User: The target is a phage head-tail joining protein from Sphingomonadaceae: MRIESGKLDRRVELLAPMMKQNDIGEVLEQWCAVANFWAQRLELRTVDVARTSGTDDVARGRYLIRYRDDLSTNLRVAIDGTLYAITGIDEPDRRTMMIISVEGL

The starting antibody Fv has a heavy chain (HC) and a light chain (LC), each numbered sequentially: VH: EVQLVQSGAEVKKPGESLNISCKASGYTFTDYWIAWVRQLPGKGLEWMGIIFPDDSEARYSPSFQGQVTISADKSISTAYLQWRSLKASDSAVYYCARMSESSTSFDLWGRGTLVTVSS VL: QSVLTQPPSVSGAPGQRVTISCAGSSSNIGDDNRAYWYQQLPGTAPKLLIYGNDRRPSGVPDRFSGSKSGTSASLAITGLQAEDEADYYCQSLDTSPTFRWVFGTGTKVTVL

Co-folded model of the target and the binder:
């Protein structure tokens, strides 16, 4: 699989949990952008569709990106204003490219 | 030619306001996050906050939330660190730094702005 | 608040190997976060030396190497040279109690 720069046309925001105390003393989790990068949307694989368990209306996607060392399934992404959980992170080649799998929240 | 150019050293008194700047050149300013980092005299580095210039929303370290304002003016490729009312404990060197394209590390640094606050 | 702990100083003769430890915790290096290293020469700004635990930016000599194990990271300098005399800082992401960038306490390398 090869990255073509002109096909990296989706802007992805990497979101991290930040804890803030509100006016009544509650500590609330907020997910804030802390980085962003470009991605190419890929077609879903048959195995990706088959992994869903009763959540057929949940948006799913696969995205090709350049290698990054800061991704984790504990983080989230926002893509075109929609929030997603990161459900998988694959490196099909040496540290040159990654594929992230996401599900709508 | 890729660089961050910071404003010059400042000598101030407690209670005065201050706005220091960090001008980017040689790259597309709106494509990268900018961080501010404090270094107290003889001490290590402390992350203060970050901003993405295109959307201008800043994120702060808990230690600096409410103490400073981070902003950007994308028309002149400049990020700012601002104090409403300086304290003597704000005397430090302040660096701006650009976030790497491939990680959340900082691959480009300004030379620093020395801020001295004394009565 | 979490801190990355480094020895205050290390020293070595020219040509020797020195190592700098960076002790973290389960909320930073131990939470599968990468370690980064910065060199600060006297009177200058920090410079990125190592990213992604063990990768060097272009222009950084291969006598600098990084590694990570468990909750700790390490920087090694082989073939120590006079120009390596500087302060060195590790850095990681941390999530306790809130997401942030944390720098290590710093290590002064002295060339004897």
């Amino acid at each position: 699989m090869r990255i073509e720069s002109g096909k990296l046309d989706r802007r992805v925001e990497l979101l991290a949990p930040m804890m803030k105390q509100n006016d009544i003393g509650e500590v609330l989790e907020q997910w804030c952008a802390v980085a962003n990068f470009w991605a190419q949307r890929l077609e879903l694989r048959t195995v990706d569709v088959a992994r869903t368990s009763g959540t057929d209306d949940v948006a799913r996607g696969r995205y090709l990106i350049r290698y990054r060392d800061d991704l984790s399934t504990n983080l989230r992404v926002a893509i075109d204003g929609t929030l997603y959980a990161i459900t998988g992170i694959d490196e099909p080649d040496r540290r040159t490219m990654m594929i992230i799998s996401v599900e709508g929240l | 030619e890729v660089q961050l150019v910071q404003s010059g050293a400042e000598v101030k008194k407690p209670g005065e306001s201050l706005n220091i700047s960090c001008k980017a050149s040689g790259y597309t300013f709106t494509d990268y996050w900018i961080a501010w980092v404090r270094q107290l005299p003889g001490k290590g580095l402390e992350w203060m906050g970050i901003i993405f210039p295109d959307d201008s929303e800043a994120r702060y370290s808990p230690s600096f939330q409410g103490q400073v304002t981070i902003s950007a003016d994308k028309s002149i490729s400049t990020a700012y660190l601002q104090w409403r009312s300086l304290k003597a404990s704000d005397s430090a060197v302040y660096y701006c730094a650009r976030m790497s394209e491939s990680s959340t590390s900082f691959d480009l640094w300004g030379r620093g702005t020395l801020v001295t606050v004394s009565s | 608040q979490s801190v990355l702990t480094q020895p205050p100083s290390v020293s070595g003769a020219p040509g020797q190997r020195v190592t700098i430890s960076c002790a973290g915790s389960s909320s930073n290096i131990g939470d599968d976060n990468r370690a980064y290293w910065y060199q600060q020469l006297p009177g200058t700004a920090p410079k990125l030396l190592i990213y992604g635990n063990d990768r060097r930016p272009s222009g950084v000599p291969d006598r600098f190497s990084g590694s990570k194990s468990g909750t700790s990271a390490s920087l090694a300098i082989t073939g120590l040279q006079a120009e390596d005399e500087a302060d060195y800082y590790c850095q990681s992401l941390d999530t306790s109690p809130t997401f942030r960038w944390v720098f290590g306490t710093g290590t002064k390398v002295t060339v004897l």

All structures and effects here are predicted, and none is measured.

Would HC p.Trp33Arg/p.Arg59His/p.Ser102Gly be considered affinity-maturing?

Expert: Yes, it is predicted to mature affinity and becomes the running best. HC Trp33 lies against the target's Ala33–Asn36 strand, whereas Arg hydrogen-bonds to the backbone of Ala33 and Val34. HC His59 gives up a bond to that strand, and HC Gly102 pairs backbones with target Asp69. The pose shifts and HC Glu101 gains a salt bridge to target Arg68, so no single edit can take the credit.

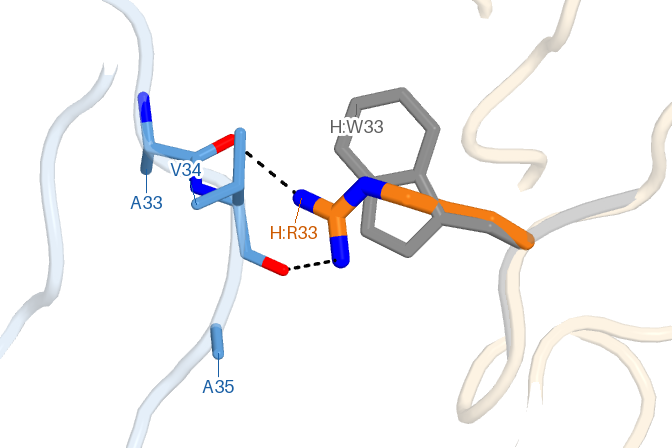
HC p.Trp33Arg, with the old binder laid onto the new pose, shows the old side chain in gray, the new in orange, and target Ala33, Val34 and Ala35 in blue. Only one of the repeated predictions is pictured each time, with dashes for its possible hydrogen bonds; a bond that most other predictions lack is treated as absent in the text.

User: Does HC p.Arg33Trp/p.His59Ala with LC p.Arg55Tyr damage the interface?

Expert: Yes, predicted binding suffers badly. HC Trp33 keeps the backbone bond to target Val34 but not Ala33, and HC Ala59 falls short of target Cys32. LC Tyr55 loses arginine's bonds to the backbone of target Arg94 and Arg95.

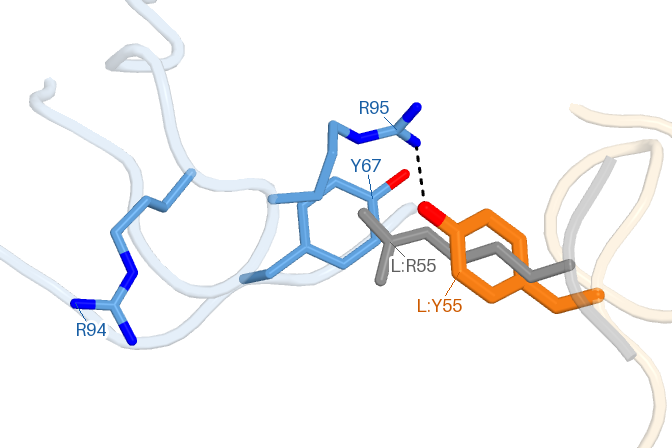
LC p.Arg55Tyr is shown with target Tyr67, Arg94 and Arg95.

User: Would LC p.Gly52Arg/p.Arg55Tyr disrupt binding?

Expert: Yes, modelled binding is weaker than in the running best. LC Arg52 trades glycine's backbone bond to target Asp69 for a salt bridge, while LC Tyr55 again drops the bonds to the target's Arg94–Arg95 backbone. The new charge pair apparently cannot repay those losses.

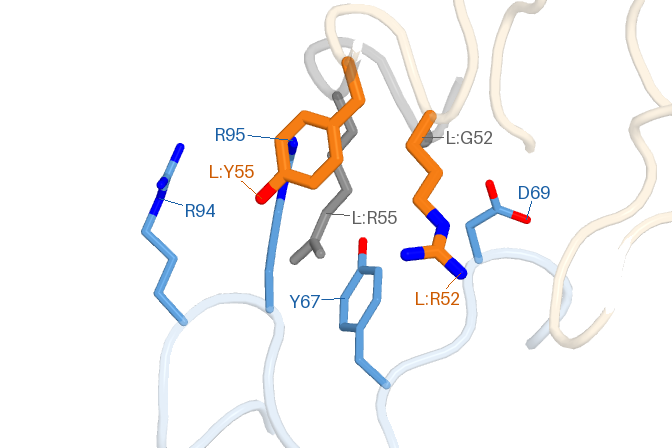
LC p.Gly52Arg/p.Arg55Tyr is shown with target Tyr67, Asp69, Arg94 and Arg95.

User: Does LC p.Arg34Ser/p.Leu93Phe make a better or a worse binder?

Expert: A better binder by prediction, and the new running best. In CDR-L1, LC Ser34 adds a hydrogen bond to the backbone of target Asp69, where arginine only rests against the residue. LC Leu93 has no steady contact, but the larger Phe reaches target Ala16 and Val34, plausibly burying more hydrophobic surface.

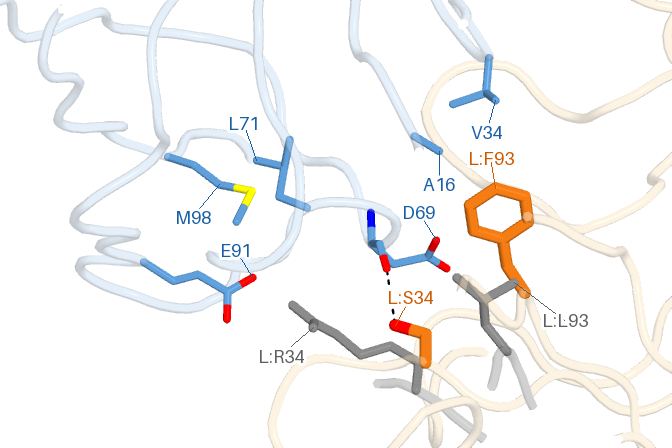
LC p.Arg34Ser/p.Leu93Phe appears with target residues including Ala16, Val34 and Asp69.

User: Is binding gained or reduced with HC p.Glu57Asp/p.Ala58Thr plus LC p.Arg55Glu?

Expert: Gained, as computed, making this mutant the running best. LC Arg55 pairs with target Glu91 but sits near the like charge of target Arg94. Glu instead forms salt bridges with target Arg94 and Arg95, and LC Asp54 now pairs with the latter too. The edited HC residues make little or no contact, so the charge reversal is the likeliest cause, though it is not isolated.

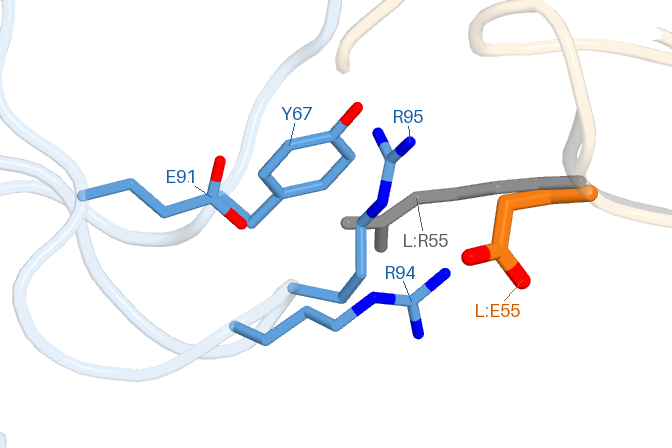
LC p.Arg55Glu is shown with target Tyr67, Glu91, Arg94 and Arg95.

User: Should I prioritize LC p.Tyr36Thr/p.Gly52Ser/p.Glu55Leu when choosing binders to make?

Expert: No, deprioritize it; predicted binding falls. LC Thr36 loses tyrosine's hydrogen bond and packing with target Asp69, and neutral LC Leu55 cannot form salt bridges with the target arginines. LC Ser52 adds a bond to target Asp69, seemingly too little to compensate.

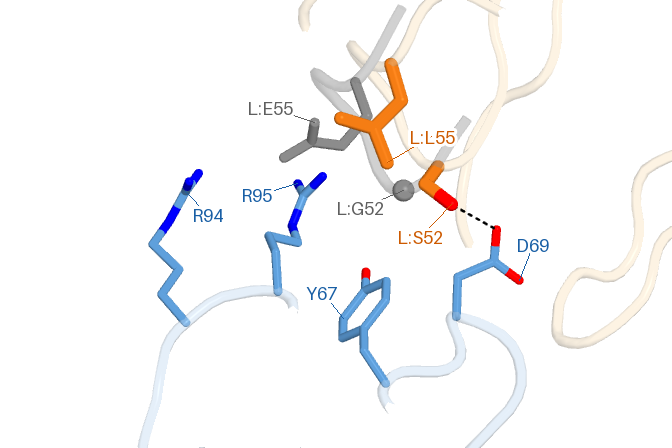
LC p.Gly52Ser/p.Glu55Leu appears with target Tyr67, Asp69, Arg94 and Arg95.

User: Would HC p.Arg33Trp with LC p.Glu55Arg/p.Thr98Glu mature affinity?

Expert: No, it sharply erodes predicted affinity. HC Trp33 loses the bond to target Asn36, and LC Arg55 replaces salt bridges with a positive charge beside target Arg95. LC Glu98 abandons threonine's contacts with target Met18 and Met19, while LC Phe99 loses its backbone pairing with target Pro17.

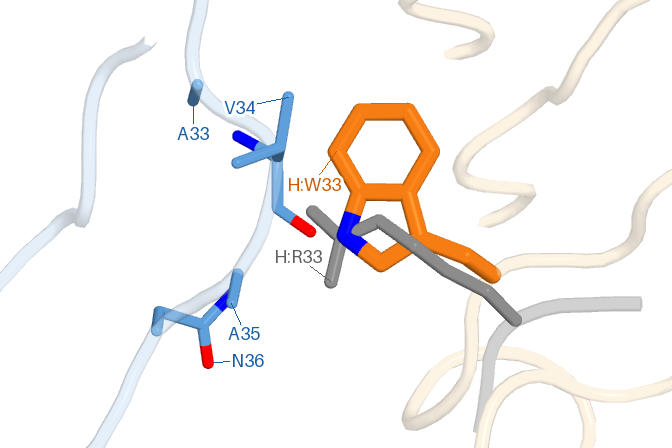
HC p.Arg33Trp is shown with target Ala33 through Asn36.

User: Can you tell whether HC p.Thr104His with LC p.Ser34Tyr/p.Pro97Met damages the interface?

Expert: Yes, binding is expected to suffer greatly. LC Tyr34 still touches target Asp69 but lacks serine's bond to its backbone. LC Met97, like proline, only grazes the target, yet neighbouring LC Thr95 and Thr98 lose their contacts, suggesting that proline shapes CDR-L3. HC His104 keeps contact with target Asp70 and adds a bond to its backbone, without rescuing the mutant.

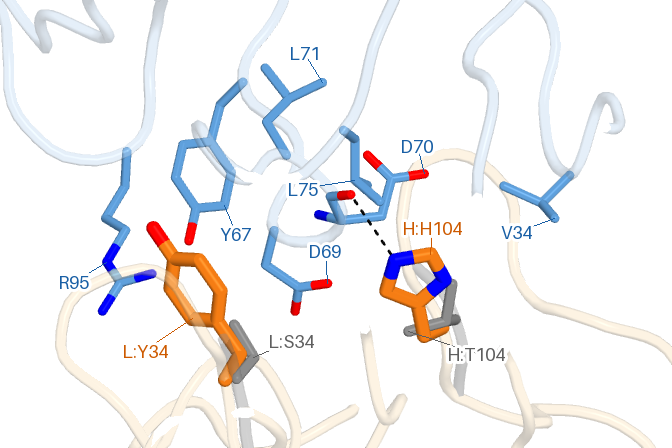
HC p.Thr104His and LC p.Ser34Tyr appear with target residues including Tyr67, Asp69 and Asp70.

User: Would HC p.Met99Phe with LC p.Thr98Pro/p.Phe99Leu disrupt binding?

Expert: Yes, predicted binding is severely disrupted. The mutant cannot be placed reliably, so its contacts are unknown. In the running best, HC Met99 rests on target Ala35, LC Thr98 bonds to the target's Met19 backbone, and LC Phe99 covers target Ala16, Met18, Cys32 and Val34. Disturbing this largely hydrophobic fit is a possible explanation.

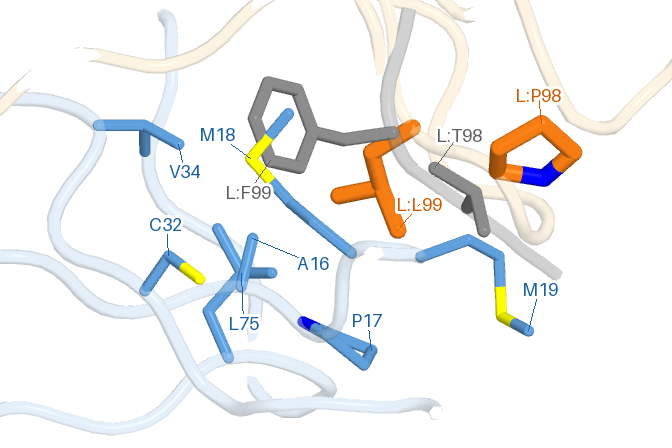
LC p.Thr98Pro/p.Phe99Leu appears with target residues including Ala16 through Met19, Cys32 and Val34.

User: Is the binder better or worse with HC p.Gly102Tyr and LC p.Asp32Trp/p.Phe99Leu?

Expert: A far worse binder, as modelled. LC Leu99 retains none of phenylalanine's steady contacts, suggesting that hydrophobicity alone is insufficient. HC Tyr102 keeps its backbone bond, but HC Glu101 loses its salt bridge to target Arg68 and HC Ser103 its bond to target Asp69. LC Trp32, replacing a peripheral aspartate, gains contact with target Ser72.

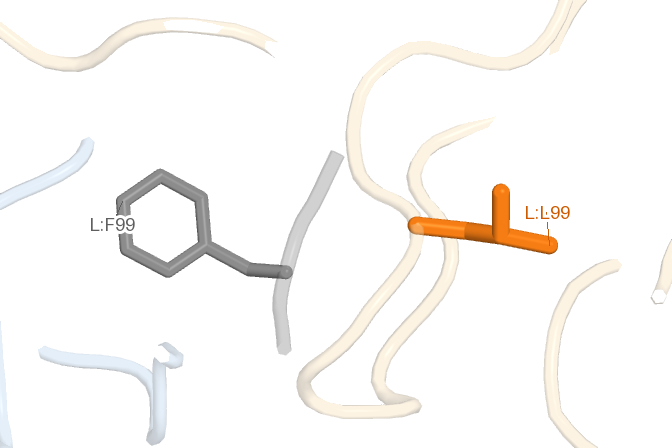
LC p.Phe99Leu is shown with the old binder laid onto the new pose and no target residue near enough to draw.

User: Is binding gained or reduced with HC p.Arg33Ser/p.Phe52Met plus LC p.Gly52Val?

Expert: Greatly reduced, by prediction. HC Ser33 still bonds to the target's Val34 backbone but misses Ala35 and Asn36, and HC Met52 only brushes target Asn36, which phenylalanine leans on. LC Val52 adds packing but loses the backbone bond to target Asp69, perhaps because it crowds that loop.

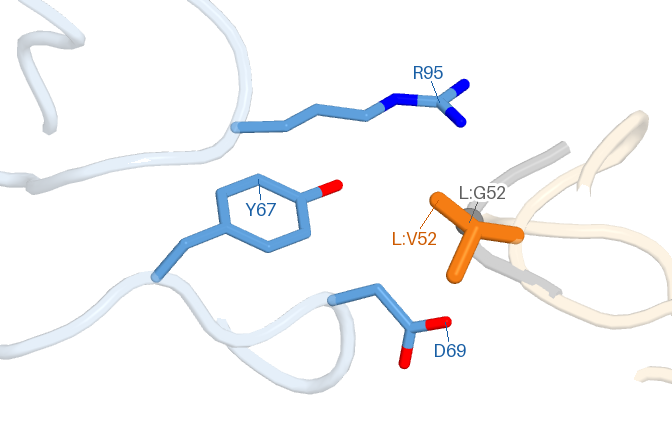
LC p.Gly52Val is shown with target Tyr67, Asp69 and Arg95.

User: Should I prioritize HC p.Arg33Trp/p.Phe52Tyr/p.His59Arg?

Expert: No, deprioritize it; computed binding falls steeply. In the running best, HC Arg33 and Phe52 meet at target Asn36, while HC His59 lies against target Met18 and Cys32. No trustworthy arrangement emerges for the mutant, so contacts cannot explain the drop.

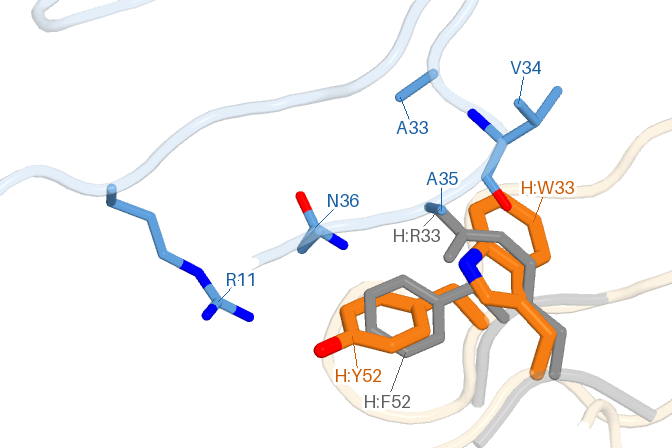
HC p.Arg33Trp/p.Phe52Tyr appears with target Arg11 and Ala33 through Asn36.

User: Would HC p.Arg33Lys with LC p.Asp32Glu/p.Asp54Asn count as affinity-maturing?

Expert: No, predicted affinity erodes heavily, conservative though the edits look. HC Lys33 bonds to the target's Ala33 backbone in place of Val34 and Asn36, possibly because its amine cannot span the strand as arginine's guanidinium does. LC Asn54 loses the salt bridges to target Arg94 and Arg95. The longer LC Glu32 gains bonds to target Ser72 and Thr73, apparently an inadequate trade.

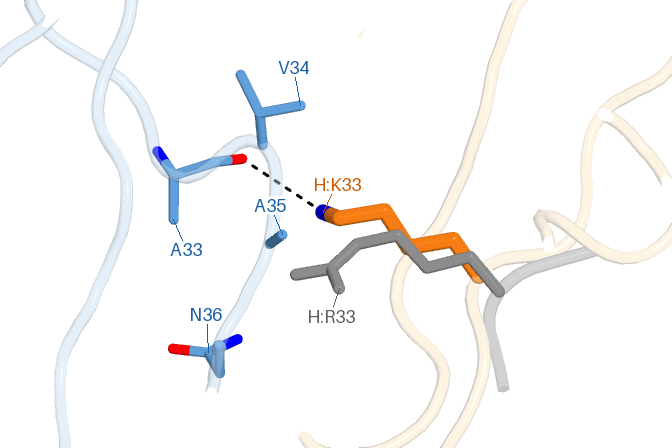
HC p.Arg33Lys is shown with target Ala33 through Asn36.

User: Does HC p.Gly102Asn with LC p.Ser34His/p.Tyr36His damage the interface?

Expert: Yes, binding is expected to suffer. LC His34 preserves serine's contacts with target Asp69, but LC His36 hardly reaches that residue, losing tyrosine's hydrogen bond. HC Asn102 adds a bond to target Arg68, while HC Glu101 exchanges its salt bridge there for a backbone bond.

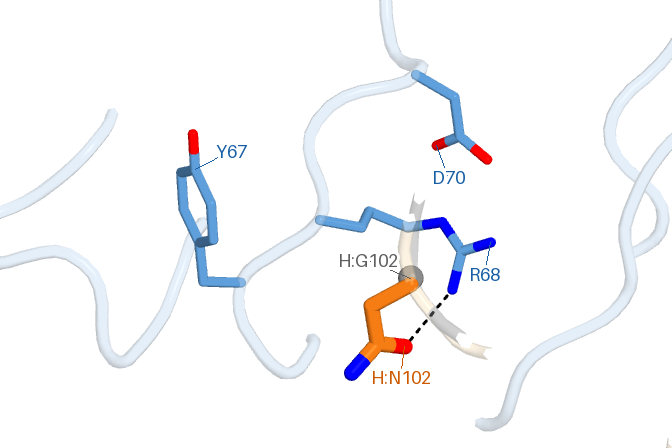
HC p.Gly102Asn appears with target Tyr67, Arg68 and Asp70.

User: Would HC p.Asp57Ile with LC p.Gly52Arg disrupt binding?

Expert: Yes, modelled binding is strongly disrupted. LC Arg52 presses against target Tyr67 and Asp69, losing glycine's backbone bond to the latter and forming no salt bridge this time. HC Ser103 and Thr104 also lose contacts with that loop. HC position 57 has little contact either way, so crowding at LC 52 seems the likelier cause.

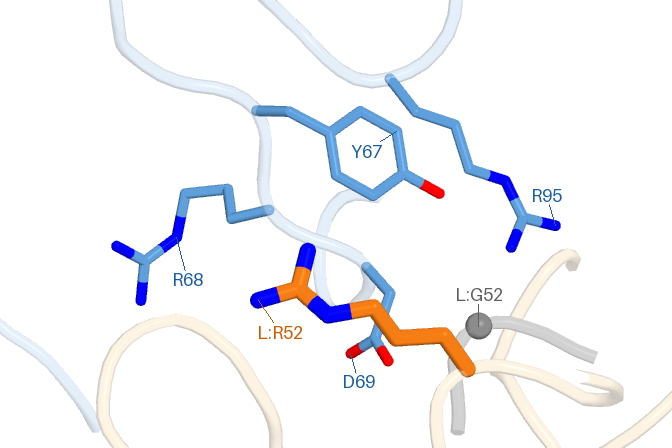
LC p.Gly52Arg is shown with target Tyr67, Arg68, Asp69 and Arg95.

User: Is the binder better or worse with HC p.Asp57Val and LC p.Gly52Thr/p.Phe99Val?

Expert: A much worse binder, by prediction. LC Val99 keeps the backbone pairing with target Pro17 but no longer reaches target Cys32 or Val34. LC Thr52 bonds to target Asp69 through its side chain instead of its backbone, and LC Ser34 and HC Ser103 lose their earlier bonds there, although Ser34 finds another. HC Val57 makes no lasting contact.

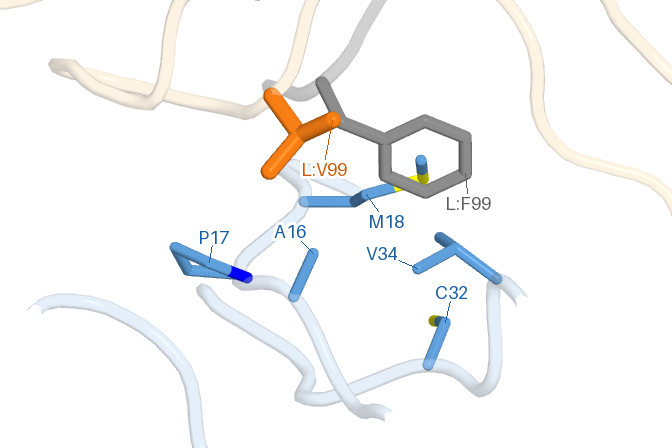
LC p.Phe99Val appears with target Ala16, Pro17, Met18, Cys32 and Val34.

User: Is binding gained or reduced with HC p.Gly102Ala plus LC p.Tyr36Gln?

Expert: Reduced, and the predicted loss is large. LC Gln36 loses tyrosine's hold on target Asp69. HC Ala102 keeps its backbone bond and touches target Arg68, but the HC Glu101 salt bridge and HC Ser103 hydrogen bond disappear. Even a methyl group may unsettle CDR-H3, though the edits cannot be separated.

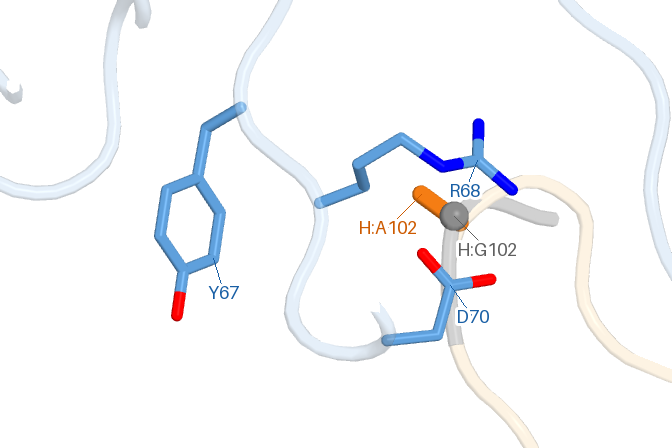
HC p.Gly102Ala is shown with target Tyr67, Arg68 and Asp70.

User: Which design is best overall?

Expert: The fifth mutant, which has a confidently modelled interface and is predicted to bind far better than the start. It carries HC p.Trp33Arg/p.Glu57Asp/p.Ala58Thr/p.Arg59His/p.Ser102Gly and LC p.Arg34Ser/p.Arg55Glu/p.Leu93Phe.

Its sequence is: VH: EVQLVQSGAEVKKPGESLNISCKASGYTFTDYRIAWVRQLPGKGLEWMGIIFPDDSDTHYSPSFQGQVTISADKSISTAYLQWRSLKASDSAVYYCARMSEGSTSFDLWGRGTLVTVSS VL: QSVLTQPPSVSGAPGQRVTISCAGSSSNIGDDNSAYWYQQLPGTAPKLLIYGNDERPSGVPDRFSGSKSGTSASLAITGLQAEDEADYYCQSFDTSPTFRWVFGTGTKVTVL

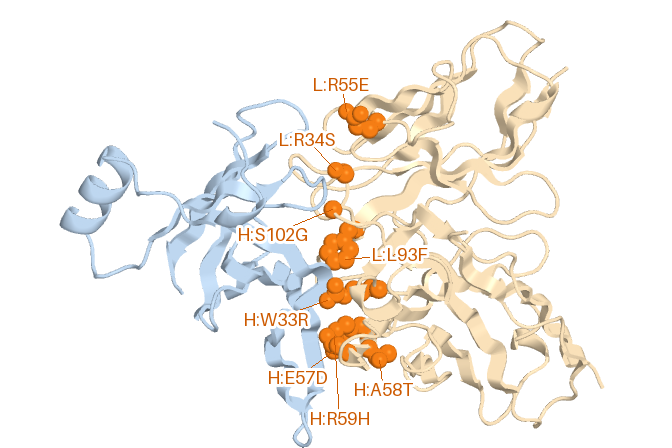
The whole final complex shows the target in pale blue and the binder in pale orange, with side chains that differ from the start as orange spheres.

User: What does this target want from a binder?

Expert: The edits come in groups, so each preference is an inference. Along the target's Ala33–Asn36 strand, the predictions favor the long hydrogen-bond donor HC Arg33, supported by HC Phe52 and Met99. The hydrophobic patch of target Ala16, Met18, Cys32 and Val34 suits aromatic rings, namely LC Phe93, Phe99 and Trp101 and HC His59, with LC Thr98 bonding to the adjacent backbone.

Around target Arg68 and Asp69, they favor small residues at HC Gly102, LC Gly52 and LC Ser34, hydroxyl donors at LC Tyr36 and HC Ser103, and an acid at HC Glu101. Target Arg94 and Arg95 are best met by acidic LC Asp54 and Glu55.

The predictions argue against replacing HC Arg33, even with lysine, shrinking LC Phe99 or Tyr36, adding side chains at either glycine, and putting neutral or positive residues at LC 54 and 55.